# Design review: a minibinder against a Burkholderiales HNH endonuclease family protein

Target sequence: MLPIHAPARRCFLTPIPQLSTAADLLASAADRLLAGDALNGRQLVSEADMPVIGAYTALVTGAVNPLVHWQSMMPSSGTGLERSAQRMPSSSTERAIYARDGWRCRYCGTRVIDRSMRARFHRCLPDVARWGARNADKHTALAALSASLDHIVPHSRGGTNDEPNFVTACNACQFGRGQWTLEEVGFFDPREYPPVLDEWDGLMRLSRLAAASNDLQ

Starting binder: MKKKLTPKQLVFLSSKLIEFFLENPGEKDKSEEFIRKKLKEAYPDDFEELFEFFLENKDFFYKMFKIVK

All structures and binding effects described here were predicted computationally, and none was measured experimentally.

## Pro7 to Tyr, Glu19 to Thr, Met64 to Trp

Benchmarked against the parent sequence (the best design so far, here the starting binder), this variant ranked lower for predicted binding. In binder helix 1, Tyr7 kept proline's contact with target Trp180 and added Gln71 and Val185, while Thr19 made no lasting contact. In helix 3, Trp64 stayed on target Leu59 but exchanged Pro66 for Val64. Binder Ser14 also left Pro66, so the larger rings may have disturbed the fit.

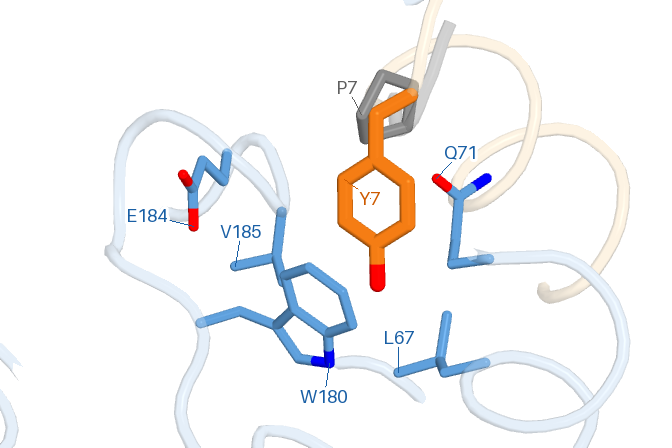
Pro7 to Tyr beside target Gln71, Trp180 and Val185, with the old side chain gray, the new one orange and target residues blue. Here and below, any dashes link polar atoms that lie close in one sampled model; the description keeps to bonds found in a majority of the models.

## Lys8 to Leu, Leu10 to Phe, Lys63 to Tyr, Ile67 to Val

Predicted affinity fell relative to the parent sequence. Binder Phe10 kept target Trp70 and traded Met73 for Pro66 and Leu67, but binder Asn57 and Phe60 lost Trp70, suggesting crowding. Binder Leu8 gave up target Val185, and although Tyr63 reached target Val64, the shorter Val67 lost target Leu59.

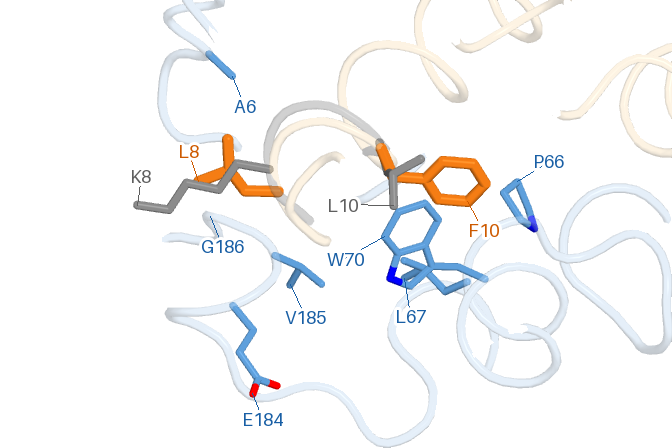
Lys8 to Leu and Leu10 to Phe, with target Pro66, Leu67, Trp70 and Val185.

## Lys3 to Leu, Leu10 to Asn, Val11 to Ile, Phe60 to Val

Introducing these changes brought a decline in modelled binding. Binder Phe60 had spanned target Val64, Pro66, His69 and Trp70, whereas valine reached only Pro66. Binder Asn10 put a polar amide against target Trp70, probably a poor substitute for leucine. Binder Ile11 exchanged target Arg9 for Phe187, and Leu3 lost target Leu2.

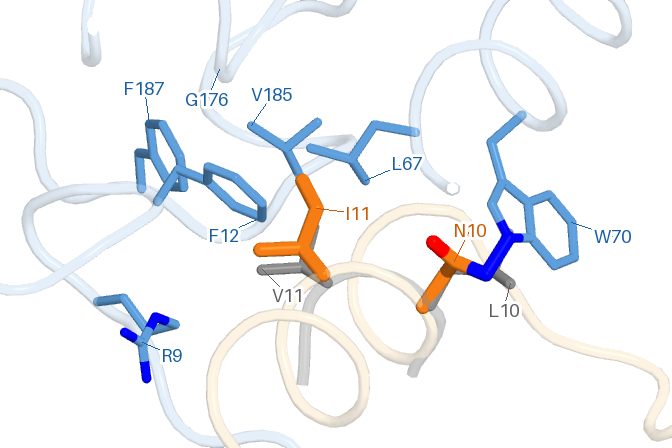
Val11 to Ile and Leu10 to Asn, with target Arg9, Trp70 and Phe187.

## Lys3 to Ile, Lys8 to Ala, Glu49 to Lys

These changes neither clearly helped nor hurt predicted binding, and the parent sequence was kept. Binder Ala8 retained target Val185 and formed a backbone-to-backbone hydrogen bond with Glu184. Binder position 3 moved from target Leu2 to Trp70 and Met73, while position 49 lost target Pro3 and Ile4. Gains and losses may have cancelled.

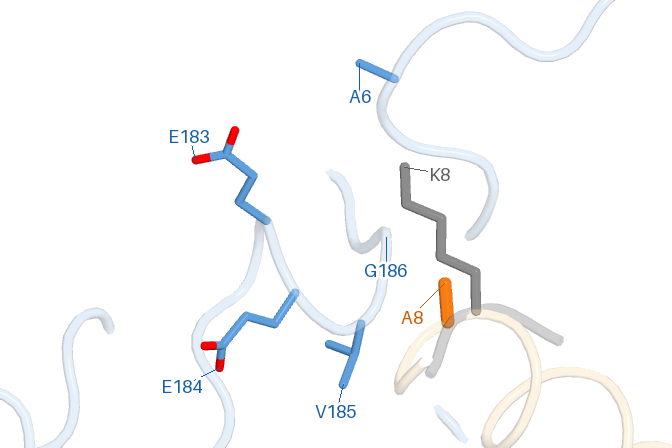
Lys8 to Ala beside target Glu184, Val185 and Gly186.

## Lys8 to Tyr, Leu10 to Glu, Leu13 to Thr, Phe53 to Met

Set against the parent sequence, this variant's computed affinity came out far behind. It could not be placed reliably on the target, so its contacts were unknown. Binder Leu10 and Phe53 had both rested on target Trp70, and adding a charge while removing a ring there plausibly disrupted hydrophobic packing.

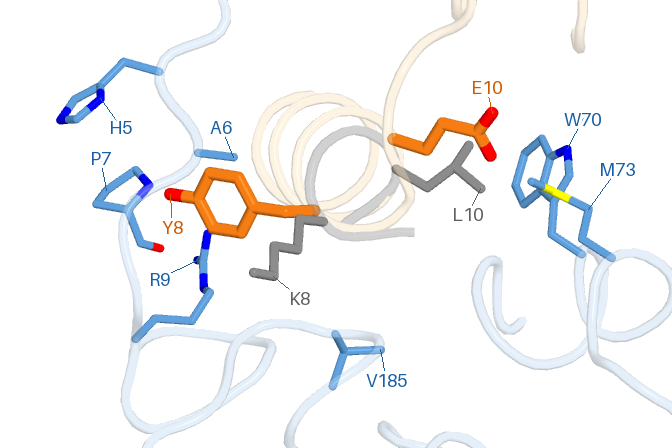
Lys8 to Tyr and Leu10 to Glu, laid onto the parent's pose near target Trp70, Met73 and Val185.

## Val11 to Met, Ser15 to Asn, Ile18 to Leu

This variant ranked about equally with the parent sequence for predicted binding and was not carried forward. Binder Met11 reached target Phe187 in place of Val185. Binder Asn15 replaced serine's hydrogen bond to target Arg9 with one to the target's Phe12 backbone. Binder Leu18 held target Phe12, Leu13 and Leu59 but lost Pro66. Each position kept its polar or hydrophobic character, which may explain the tolerance.

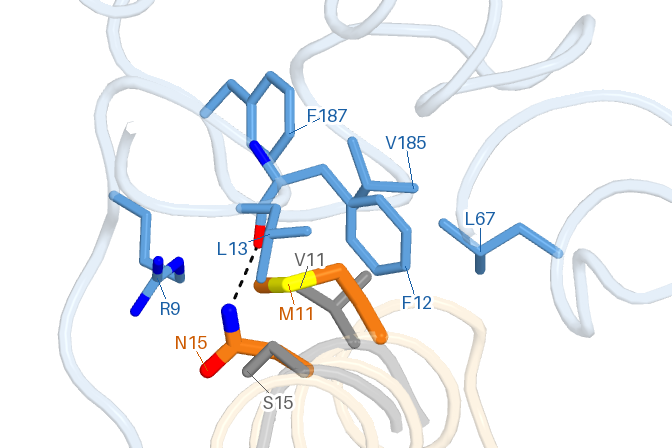
Val11 to Met and Ser15 to Asn, with target Arg9, Phe12 and Phe187.

## Gln9 to Tyr, Ile18 to Phe, Leu22 to Tyr, Phe60 to His

Expected affinity dropped below that of the parent sequence. Binder Phe18 lost target Phe12 and Pro66, and Tyr22 left target Tyr56 and Leu59 for Ile16 and Pro17, suggesting that rings fitted this patch poorly. Binder His60 hydrogen-bonded to the target's Val64 backbone but gave up Pro66 and Trp70.

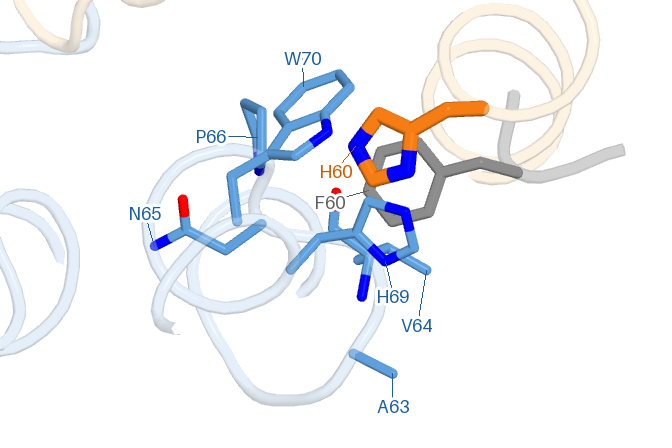
Phe60 to His among target Val64, Pro66, His69 and Trp70.

## Phe12 to Met, Ser15 to Met, Ile18 to Tyr, Asp46 to Ser

Making these changes weakened predicted binding. Binder Met15 touched target Phe12 and Leu13 but lacked the hydroxyl that had bonded to Arg9. Binder Tyr18, like phenylalanine before it, lost target Phe12 and Pro66. Binder position 12 moved from target Ile4 to Leu2, and loop position 46 stayed out of contact.

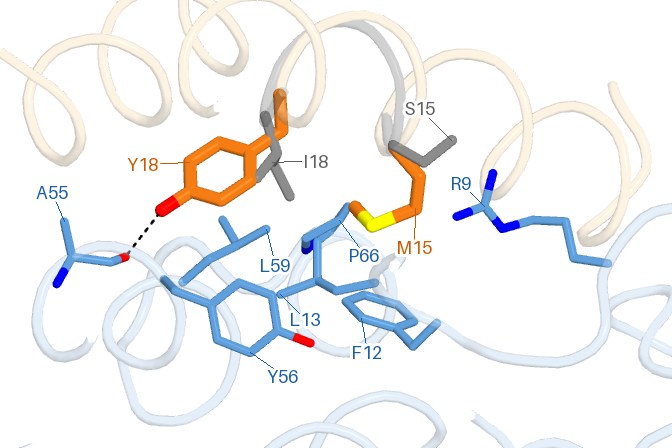
Ile18 to Tyr and Ser15 to Met, with target Arg9, Phe12, Leu13 and Leu59.

## Lys3 to Asn, Pro7 to Phe, Val11 to Asn

This combination badly hurt modelled binding, and no dependable bound arrangement emerged. Binder Val11 had sat among target Arg9, Phe12, Leu67 and Val185, where a short amide may have been buried without partners. The added bulk at binder position 7, by target Trp180, could equally have been responsible.

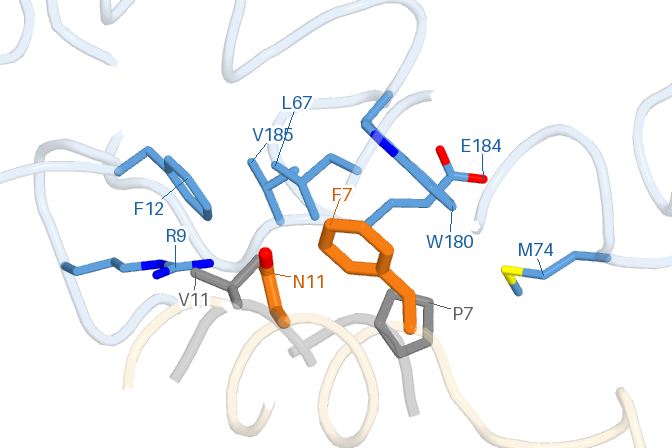
Val11 to Asn and Pro7 to Phe, with target Phe12, Leu67, Trp180 and Val185.

## Lys8 to Ala, Val11 to Gln, Leu17 to Ala, Phe60 to Lys

This variant's predicted affinity came out ahead, and it became the parent sequence. Binder Gln11 lay against target Phe12, Leu67, Trp180, Val185 and Phe187 while hydrogen-bonding to Arg9 and the Gly176 backbone. One carbon longer than asparagine, glutamine could apparently reach polar partners in this mostly hydrophobic pocket. Binder Ala8 again bonded to the target's Glu184 backbone, Lys60 kept only target Pro66, and Ala17 made no lasting contact.

The binder also shifted: its Ser14 gained a hydrogen bond to target Asn65, and its Ser15 lost the one to Arg9. No single change could be credited.

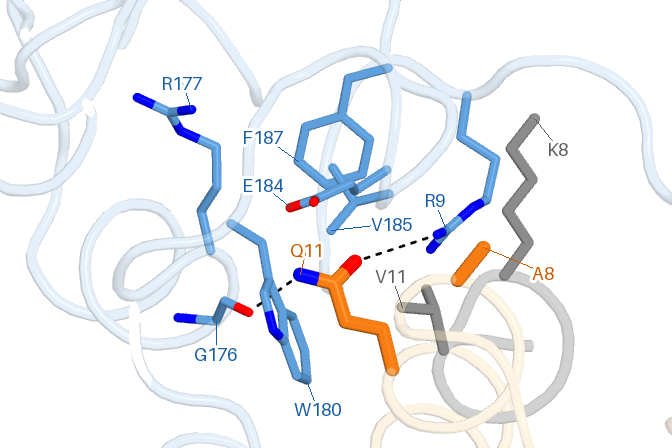
Val11 to Gln and Lys8 to Ala, with target Arg9, Gly176, Trp180 and Glu184.

## Phe21 to Val, Ile67 to Val

Compared with the new parent sequence, this variant ranked higher for predicted binding, and both changes were kept. Binder Val21 reached target Leu59, where phenylalanine had made no steady contact. Binder Val67 preserved isoleucine's contacts with target Ala55, Leu59 and Val64. The smaller pair may have settled more easily around Leu59, although Val67 had also appeared in a weaker variant.

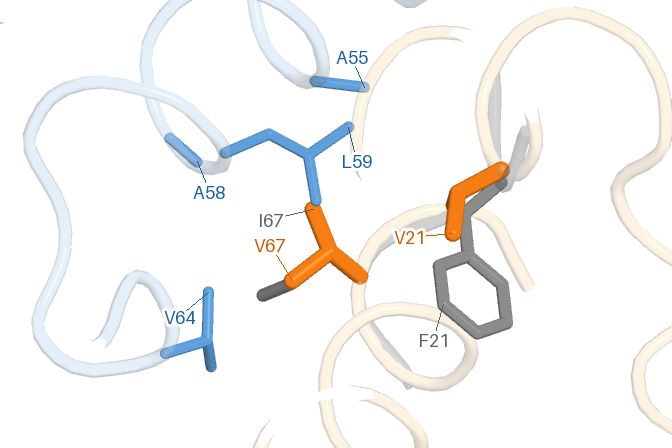
Ile67 to Val and Phe21 to Val around target Ala55, Leu59 and Val64.

## Phe53 to Tyr, Lys60 to Tyr

Computed affinity fell relative to the parent sequence. Binder Tyr53 added a hydrogen bond to target Trp70, and Tyr60 bonded to the backbone of target Ala63 and Asn65, in a region lysine had only grazed. However, binder Gln11 lost its bond to target Arg9 and its contact with Phe187, which may have outweighed the additions.

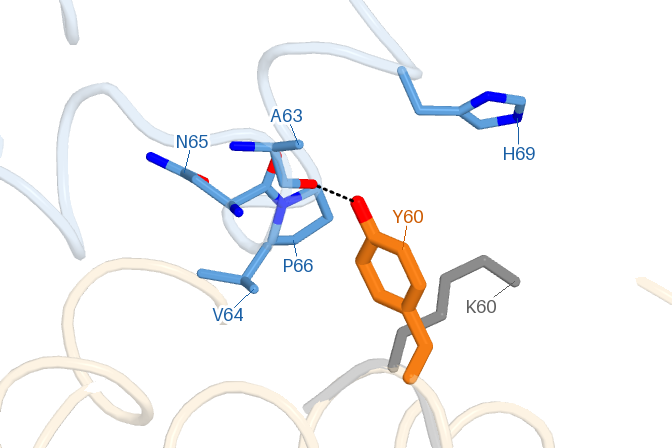
Lys60 to Tyr beside target Ala63, Val64, Asn65 and Pro66.

## Leu10 to Val, Ser15 to Leu, Tyr43 to Trp, Phe53 to Met

Introducing these changes caused a steep decline in predicted binding, leaving no trustworthy model of the complex. Binder Leu10 had bridged target Trp70 and Trp180, with Phe53 also on Trp70, and binder Ser15 had touched target Phe12. Thinner packing on the tryptophans or crowding at Phe12 were possible causes.

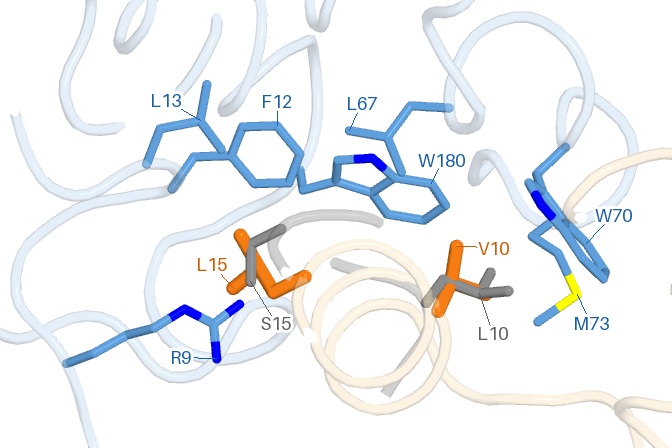
Leu10 to Val and Ser15 to Leu, with target Phe12, Trp70 and Trp180.

## Ala8 to Trp, Gln11 to Leu, Val67 to Leu

Together these changes hurt expected binding. Binder Leu11 kept most of the pocket's hydrophobic contacts but lost target Trp180 and the hydrogen bonds to Arg9 and Gly176, consistent with the amide mattering. Binder Trp8 added target His5, and binder Leu67 exchanged target Ala55 for Ala58, so either could have contributed.

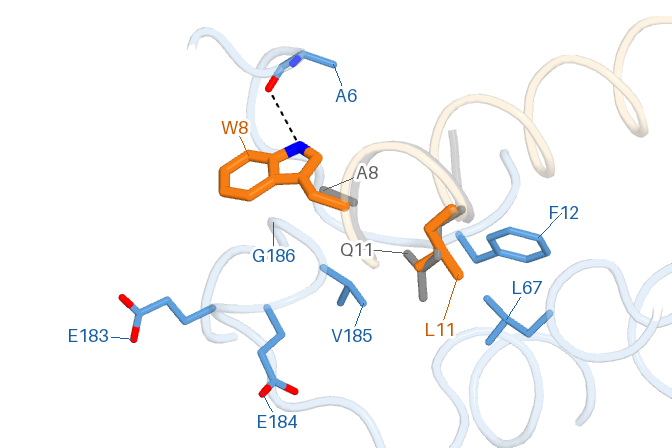
Gln11 to Leu and Ala8 to Trp, with target Phe12, Leu67, Glu184 and Val185.

## Ser14 to Val, Leu39 to Ile, Lys66 to Asp

Set against the parent sequence, modelled affinity came out ahead, and all three changes were carried forward. Binder Val14 gave up serine's hydrogen bond to target Asn65, kept Phe12 and Leu67, and added Pro66 and Trp70. Filling this hydrophobic site was the likeliest explanation, since binder positions 39 and 66 stayed off the target, but valine was not tested alone.

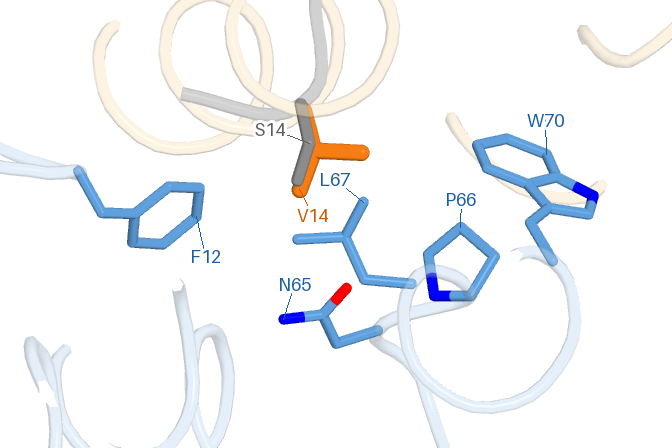
Ser14 to Val among target Phe12, Asn65, Pro66, Leu67 and Trp70.

## Pro7 to Ile, Leu10 to Asn

This variant ranked far below the parent sequence for predicted binding. Binder Ile7 lost target Met74. Binder Asn10 and Gln11 both lost target Trp180, and binder Asn57 came off target Trp70. The amide probably could not replace leucine's nonpolar bridge between the tryptophans, and losing proline may have loosened the start of helix 1.

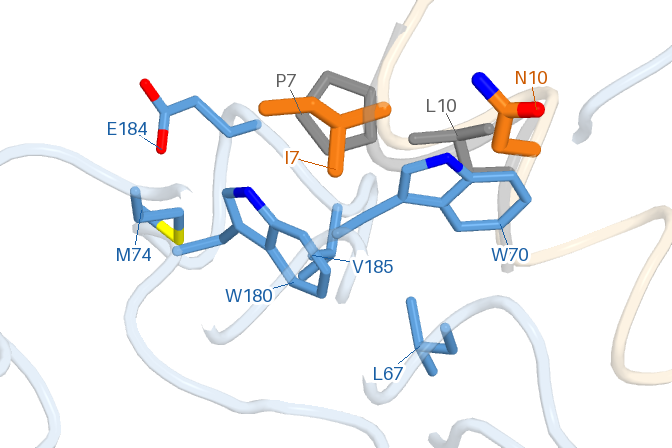
Pro7 to Ile and Leu10 to Asn, with target Trp70, Met74 and Trp180.

## Ser15 to Ile, Lys63 to Leu, Met64 to Ile

Predicted affinity decreased from that of the parent sequence. Binder Leu63 made fuller contact with target Val64, but Ile64 lost methionine's reach to target Leu59. Binder Ile15 stayed on target Phe12 while binder Val14 and Ile18 lost it, as though the branched side chain had displaced its neighbours.

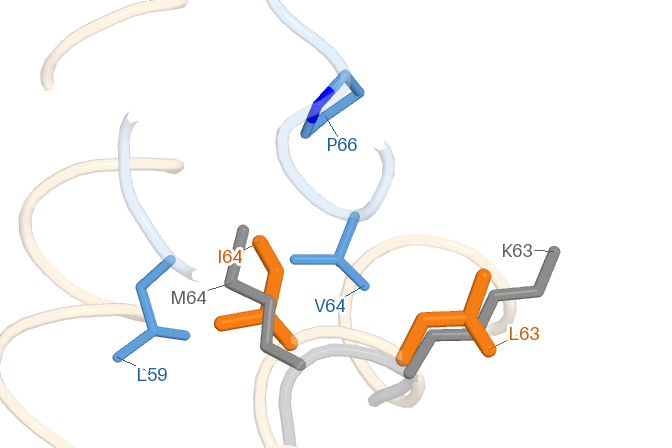
Met64 to Ile and Lys63 to Leu, with target Leu59, Val64 and Pro66.

## The final design and what the predictions favored

The best design came from the variant with Ser14 to Val, Leu39 to Ile and Lys66 to Asp, which inherited Ala8, Gln11, Ala17, Val21, Lys60 and Val67. Its predicted binding was far better than the starting binder's, and its interface was modelled with confidence.

Final binder: MKKKLTPAQLQFLVSKAIEFVLENPGEKDKSEEFIRKKIKEAYPDDFEELFEFFLENKDKFYKMFDVVK

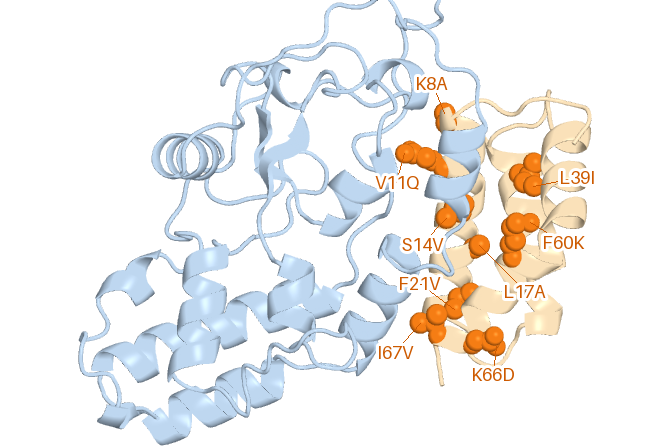
The final complex, with the target pale blue, the binder pale orange and side chains that differ from the start as orange spheres.

Because changes always came in groups, preferences at single positions remained inferences. On binder helix 1, the predictions favored Pro7 against target Trp180, a small Ala8 by the target's Glu184 backbone, and Leu10 between target Trp70 and Trp180. They favored glutamine at binder position 11, long enough to bond to target Arg9 and Gly176, a compact hydrophobic residue at 14, and a small polar one at 15. Aliphatic side chains at binder positions 18, 21, 22 and 67 joined Met64 around target Leu59, while binder Phe53, Asn57, Lys60 and Phe61 covered target Trp70.

The predictions disfavored variants that replaced binder Pro7, Leu10, Phe53 or Met64, or that placed large hydrophobic residues at 8 or 15, rings at 18, or asparagine at 11. Extra hydrogen bonds alone did not ensure better predicted binding, and one favored variant gave up a hydrogen bond while gaining hydrophobic packing.